The target is the glycine cleavage system H protein from Crustacea.

Target sequence: MTHNLVCVRRIFASIIQTKSLGRLQEQRRSFTASSFLAARLFTPKHEWVDIDGKIGTVGISDHAQQSLGDIVYCQLPNAGQELSQSGECGALESVKAASEVYSPVSGKVIEKNSACEDSPGLINTSCYGEGWLFKIELAKPEETKELMSEEKYLEFLATQE

Starting minibinder sequence: SKQAAKDIIEAILLPIAKPKIREAKREFRAAGDNSPEAKAALNRRIRSLTRESRETYQELVRLVDQ

Backbone model:
Amino acid sequence: MTHNLVCVRRIFASIIQTKSLGRLQEQRRSFTASSFLAARLFTPKHEWVDIDGKIGTVGISDHAQQSLGDIVYCQLPNAGQELSQSGECGALESVKAASEVYSPVSGKVIEKNSACEDSPGLINTSCYGEGWLFKIELAKPEETKELMSEEKYLEFLATQE
Amino acid sequence: SKQAAKDIIEAILLPIAKPKIREAKREFRAAGDNSPEAKAALNRRIRSLTRESRETYQELVRLVDQ
Repeated sequence: MTHNLVCVRRIFASIIQTKSLGRLQEQRRSFTASSFLAARLFTPKHEWVDIDGKIGTVGISDHAQQSLGDIVYCQLPNAGQELSQSGECGALESVKAASEVYSPVSGKVIEKNSACEDSPGLINTSCYGEGWLFKIELAKPEETKELMSEEKYLEFLATQE
Repeated sequence: SKQAAKDIIEAILLPIAKPKIREAKREFRAAGDNSPEAKAALNRRIRSLTRESRETYQELVRLVDQ
């Protein structure tokens, strides 16, 4: 009985992860996504921004971190730095690739995630959560209209084969 | 498969590059010099190490793709 329960939990967790790649978790996350409201907006360069009021949190997508592999170097913009939309503002490097970070929006950096500079692998393990890169106070909120919704971004990825 | 070979190349290069980067960071912290010049030197050292690895990766991938 105990061994069967462990196997059932493992199989169930595997089924949940596989089937929940958008559907079952999406139903509960759909209600939570309503609470998120400002769901992540994406660039064609695979950055995302999550806007709360006039503050945007910026990171890279799961696709981007998978493409880079294990990230070993992360350089981010400093607090007080002024950025332009699509302007180069940082760098991510792995043993196989290097990628520049481009700001999704114009604004002033209010905080960088020093945890990512100290331990860049955080971006690999939590690119949408703890692995955020920097926070920016938007100078031009209208710029967000040029960004892709998550749904549009996933469609964009499907065409990039 | 070609992707499996690329994964192996990455797996070989990572344990070569990561300890060197970790050592550079440890030496920087031990020196206690947090000046902008010292930070820039650390960043140049790390980026040199990643560049060496990336160039090696790209060369080996070219051989796999032939």

All structures here were modeled, so every effect on binding is a prediction and not a measurement.

The first variant, I46K, was predicted to bind more weakly than the starting design, which remained the reference. On the binder's second helix, Lys46 lay against target Tyr73 as isoleucine had, and added a hydrogen bond to the backbone of target Glu117. However, binder Asn43 left that tyrosine, and binder Thr50 and Ser53 lost hydrogen bonds to target Glu93 and Val95, which may have outweighed the gain.

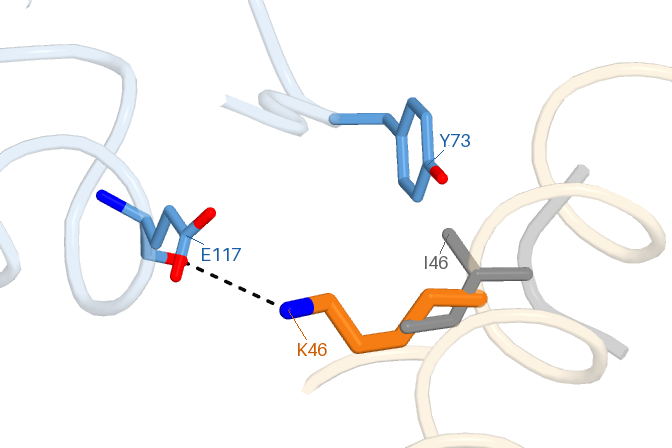
I46K beside target Tyr73 and Glu117, with the old side chain in gray, the new one in orange and target residues in blue. Each close-up shows one of several predicted models, with close polar atoms joined by dashes; the description keeps to bonds found in a majority of the models.

Combining E10D, N43D and R54G made the binder far less likely to bind, by the model, and no reliable pose emerged. Binder Glu10 had formed a salt bridge with target Lys96, while binder Arg54 had paired with target Glu93 and stretched along the target's Lys96–Ala98 loop. Glycine could supply neither that charge nor that reach, though the other mutations may also have contributed.

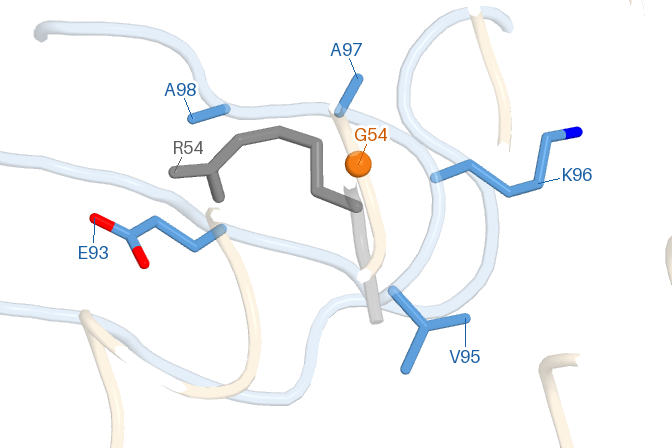
R54G near target Glu93 and the Val95–Ala98 loop.

K18L, N43S and I46K together were predicted to strengthen binding, and this variant became the reference. On the first helix, Leu18 traded a salt bridge with target Asp70 for nonpolar contact with target Val72. Binder Ser43 hydrogen-bonded to target Tyr73, and Lys46 again reached the target's Glu117 backbone. Since I46K alone had been unfavorable, the gain presumably depended on one or both of its partners.

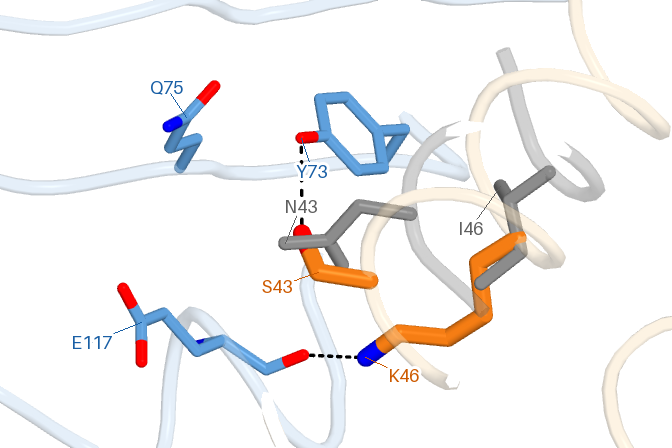
I46K and N43S with target Tyr73, Gln75 and Glu117.

The model gave E10K, S53N and Y57R a much lower likelihood of binding and could not place the binder with confidence. Binder Glu10 and Tyr57 had both touched target Lys96, so positive charges at these positions plausibly repelled it.

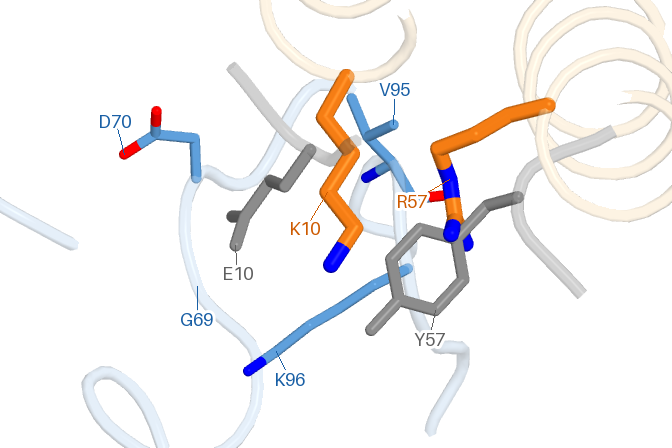
E10K and Y57R around target Asp70, Val95 and Lys96.

A variant with K46R, R54E and Y57F was computed to be highly unfavorable, also without a dependable pose. The charge reversal was the likeliest cause, since it put an acid where binder Arg54 had paired with target Glu93, but the two milder substitutions were not tested separately.

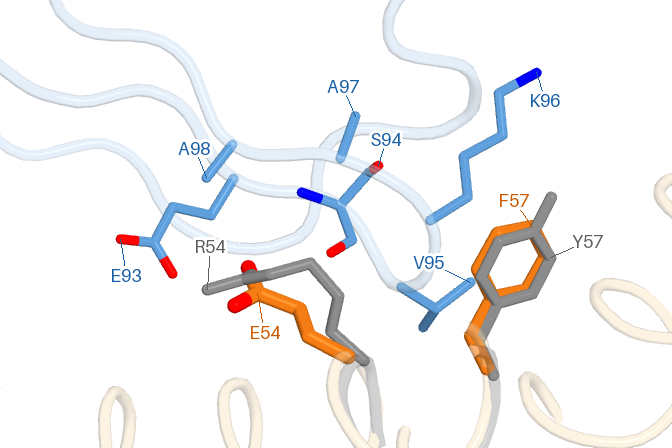
R54E and Y57F, overlaid on the reference pose, by target Glu93–Ala98.

E10Y, I21Q and Y57M were predicted to bind far worse. Binder Tyr10 gained hydrogen bonds to target Asp70 but gave up the salt bridge with target Lys96. On the binder, polar Gln21 only grazed target Val72, which isoleucine had covered, and Met57 lost the tyrosine's contact with target Val95. The new hydrogen bonds apparently could not repay these losses.

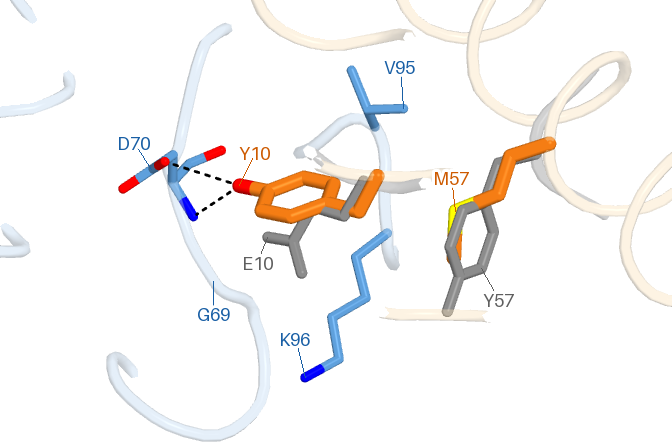
E10Y and Y57M near target Asp70, Val95 and Lys96.

R47Y alone was predicted to weaken binding sharply, leaving the pose uncertain. From the second helix, Arg47 had rested on target Tyr73 while forming a salt bridge with target Glu93. A rigid, neutral ring probably could not serve both neighboring strand residues as the long, charged arginine did.

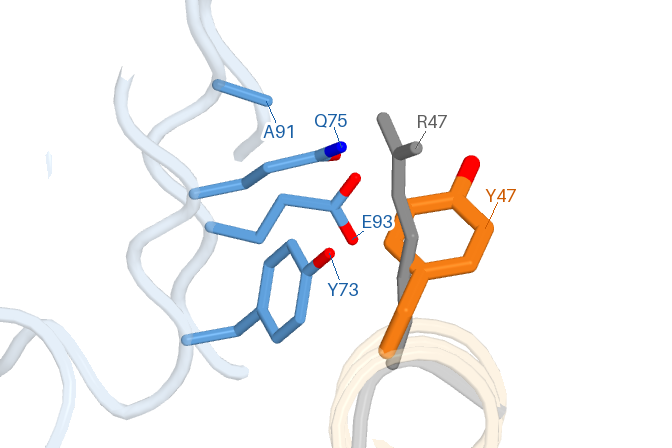
R47Y, superimposed on the reference pose, with target Tyr73, Gln75 and Glu93.

With L14F, L18F and R47K, predicted binding was again much weaker. Both phenylalanines touched target Val72, but the pose shifted. Binder Lys47 hydrogen-bonded to target Gln75 and left target Glu93, which also lost its salt bridge with binder Arg51. Positive charge alone may not suffice at position 47, although the bulkier rings could equally have displaced the binder.

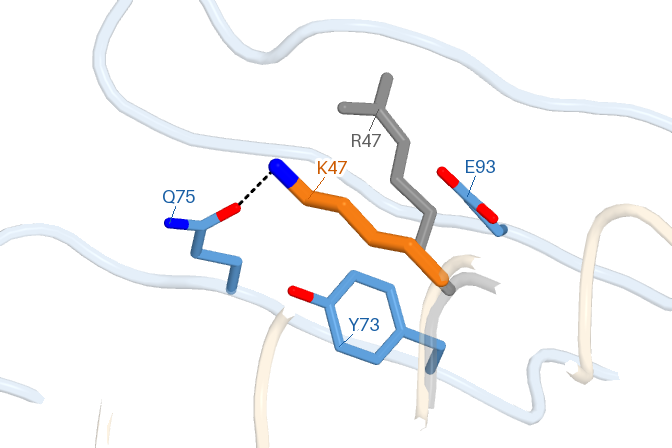
R47K among target Tyr73, Gln75 and Glu93, with the old binder laid onto the new pose.

A17K, L18F and R47Q were computed to be strongly unfavorable and yielded no trustworthy pose. Glutamine removed the charge that binder Arg47 had offered target Glu93, while binder Lys17 brought a charge near the nonpolar target Val95. Either could have been costly, as could the larger residue at position 18.

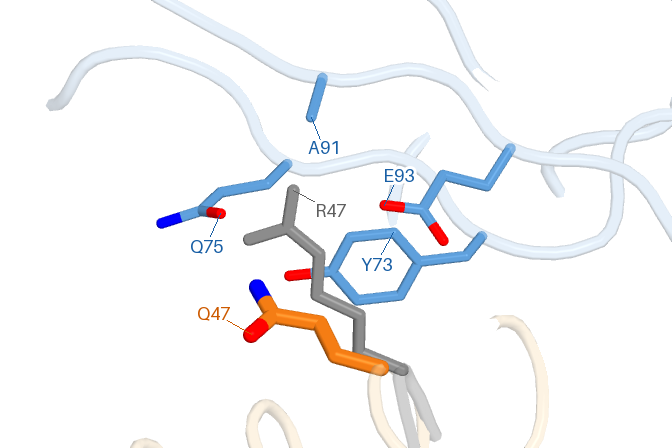
R47Q, placed on the reference pose, near target Tyr73, Gln75 and Glu93.

The single mutation T50V was predicted to bind more tightly and was carried forward. Binder Thr50 had sat against target Val72, Tyr73, Glu93 and Ser94, but no longer made its original hydrogen bond to Glu93. Valine, similar in shape, kept these contacts except Tyr73, and binder Leu14 regained contact with target Val95. Replacing a poorly satisfied hydroxyl with a methyl group likely suited this partly nonpolar spot.

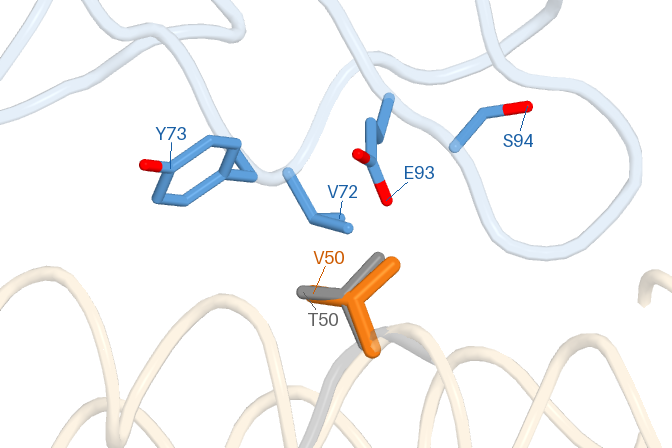
T50V facing target Val72, Tyr73, Glu93 and Ser94.

R22A, E52G and S53L left predicted binding essentially unchanged and were not kept. Binder positions 22 and 52 made no lasting target contact, and Leu53 only brushed target Val95, as serine had. Binder Leu14 and Leu18 lost their contacts with target Val95 and Val72, respectively.

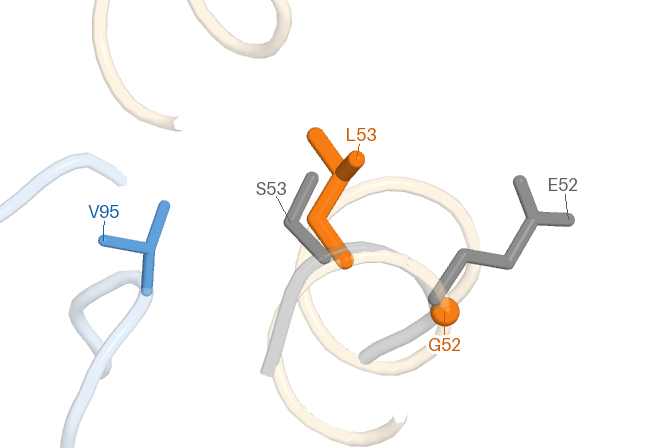
S53L and E52G, shown with target Val95.

P19A with E52G and S53L was predicted to bind better, giving a new reference. None of these residues made a substantial target contact, so the contacts did not explain the gain, although binder Leu18 stayed on target Val72 this time. Comparison with the preceding variant pointed to replacing Pro19, keeping Arg22, or both. Alanine may have steadied the first helix, which proline tends to kink.

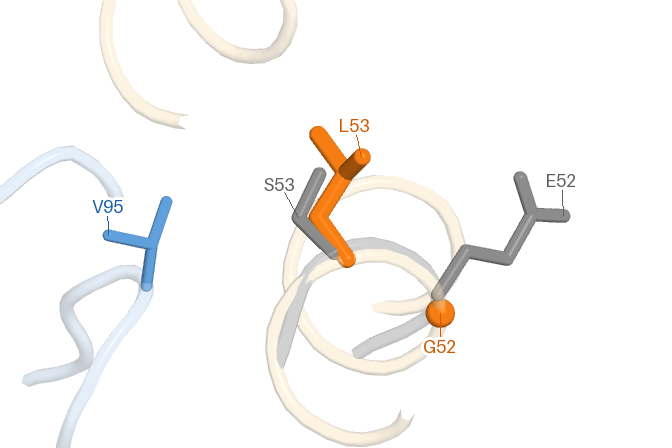
S53L and E52G in the P19A variant, with target Val95.

L14M, L53F and R54F made binding far less likely in the model, which found no convincing pose. Phenylalanine at binder position 54 retained bulk but could not reproduce arginine's salt bridge to target Glu93 or a side-chain hydrogen bond to the target's Ser94 backbone. The other mutations' share was unresolved.

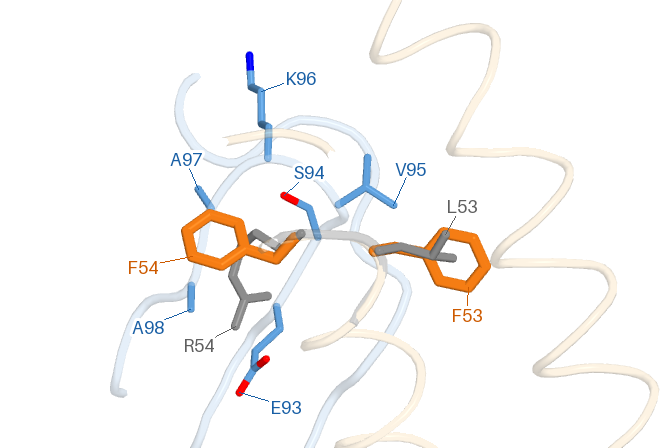
R54F and L53F, overlaid on the reference pose, along target Glu93–Ala98.

R54D by itself was computed to be very unfavorable, with no well-defined pose. A short acid replaced the long cation that had paired with target Glu93 and lain along target Val95, Lys96 and Ala97. This isolated position 54 as sensitive, probably to both charge and length.

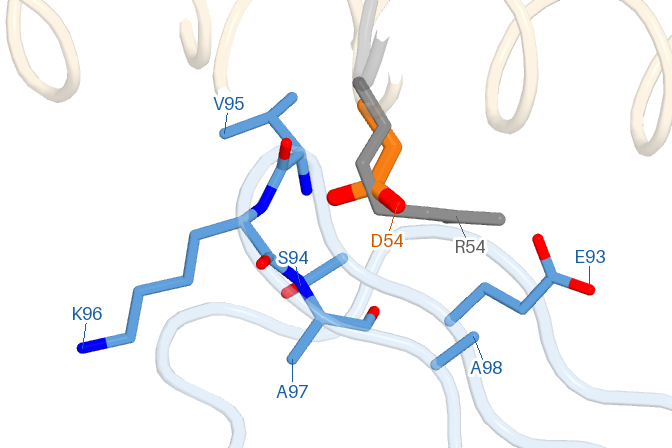
R54D, mapped onto the reference pose, beside target Glu93–Ala98.

L18A, R54G and Y57F were predicted to weaken binding greatly. Binder Ala18 no longer reached target Val72, Gly54 kept only a faint contact with target Val95, and Phe57 touched target Lys96 but not Val95. With nothing introduced to repel the target, lost surface and polar contacts seemed the best explanation.

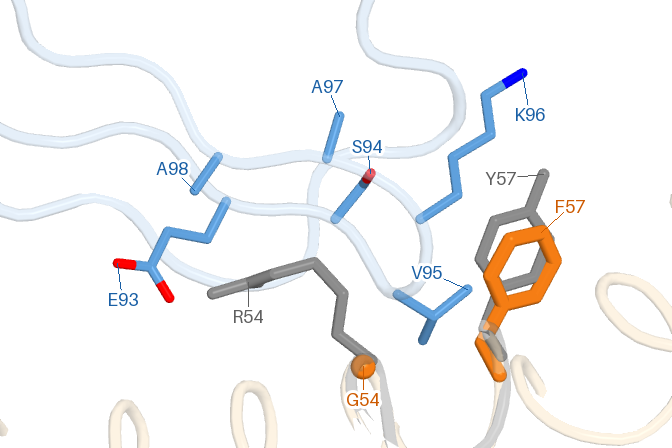
R54G and Y57F next to target Glu93–Ala98.

The variant carrying L14R, I21F and S43Y was predicted to bind much more weakly. It gained a salt bridge from binder Arg14 to target Asp70 and a hydrogen bond from binder Tyr43 to target Glu117, while Phe21 stayed on target Val72. Yet binder Glu10 lost its salt bridge to target Lys96, and binder Ser43's hydrogen bond to target Tyr73 and Lys25's to the target's Asp118 backbone disappeared. The larger side chains may have disturbed the fit.

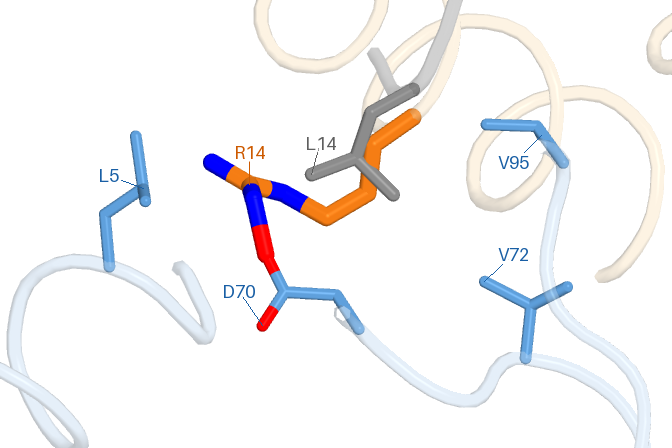
L14R with target Asp70, Val72 and Val95.

A17I made no appreciable difference to predicted binding, so the reference stood. Binder Ile17 reached target Val72, and binder Leu53 settled onto target Val95, but binder Glu10 lost its salt bridge and Val50 its contact with target Glu93. The gains and losses appeared to cancel.

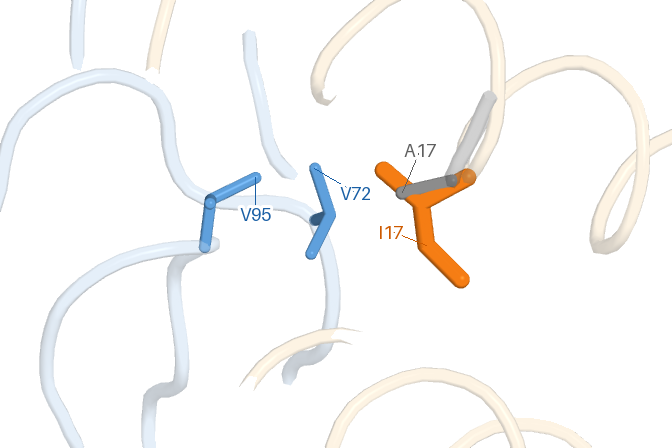
A17I near target Val72 and Val95.

D7E, S43N and K46I were predicted to bind worse and were not retained. Binder position 7 stayed clear of the target, and the other mutations restored starting residues. Ile46 still lay on target Tyr73, but Asn43 hardly touched it and lacked serine's hydrogen bond. Binder Arg47, Val50 and Arg51 also lost contacts with target Glu93, suggesting that Ser43 and Lys46 had helped seat the second helix.

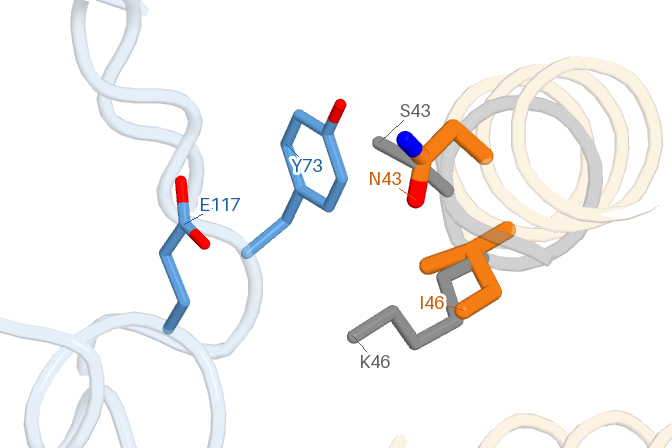
K46I and S43N beside target Tyr73 and Glu117.

The best design carried K18L, P19A, N43S, I46K, T50V, E52G and S53L. It was predicted to bind far better than the starting design, with a confidently modeled interface.

Final sequence: SKQAAKDIIEAILLPIALAKIREAKREFRAAGDNSPEAKAALSRRKRSLVRGLRETYQELVRLVDQ

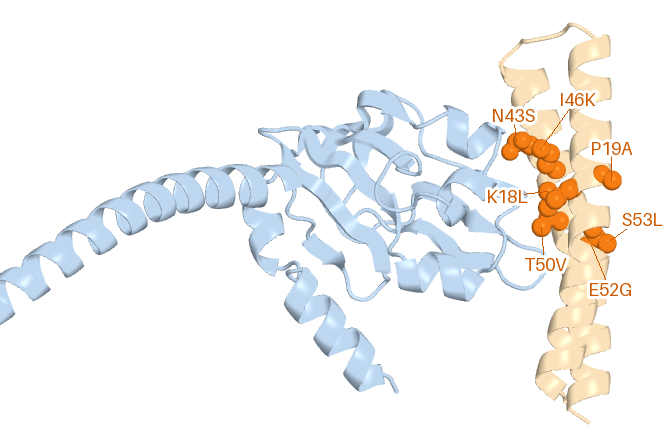
The final complex, with the target in pale blue, the binder in pale orange and side chains that differ from the start as orange spheres.

For this target, the predictions favored arginine at binder positions 47 and 54, both pairing with target Glu93, supported by binder Arg51. Arg47 also covered target Tyr73, and Arg54 followed the target's Ser94–Ala97 loop. Every variant replacing either was computed to be far worse, including single mutations at each. Around target Val72, the model preferred moderate aliphatic side chains, namely binder Leu18, Ile21 and Val50, while binder Leu13 and Leu14 met target Val95 and Asp70. Binder Ser43 with Lys46 suited target Tyr73, Lys25 bonded to the target's Asp118 backbone, and Glu10 and Tyr57 flanked target Lys96, though the evidence for these came from combined mutations or modeled contacts alone. The predictions argued against acids facing target Glu93 and, less conclusively, against new positive charges near target Lys96, aromatic bulk on the first helix, and polar contacts gained at the expense of existing ones.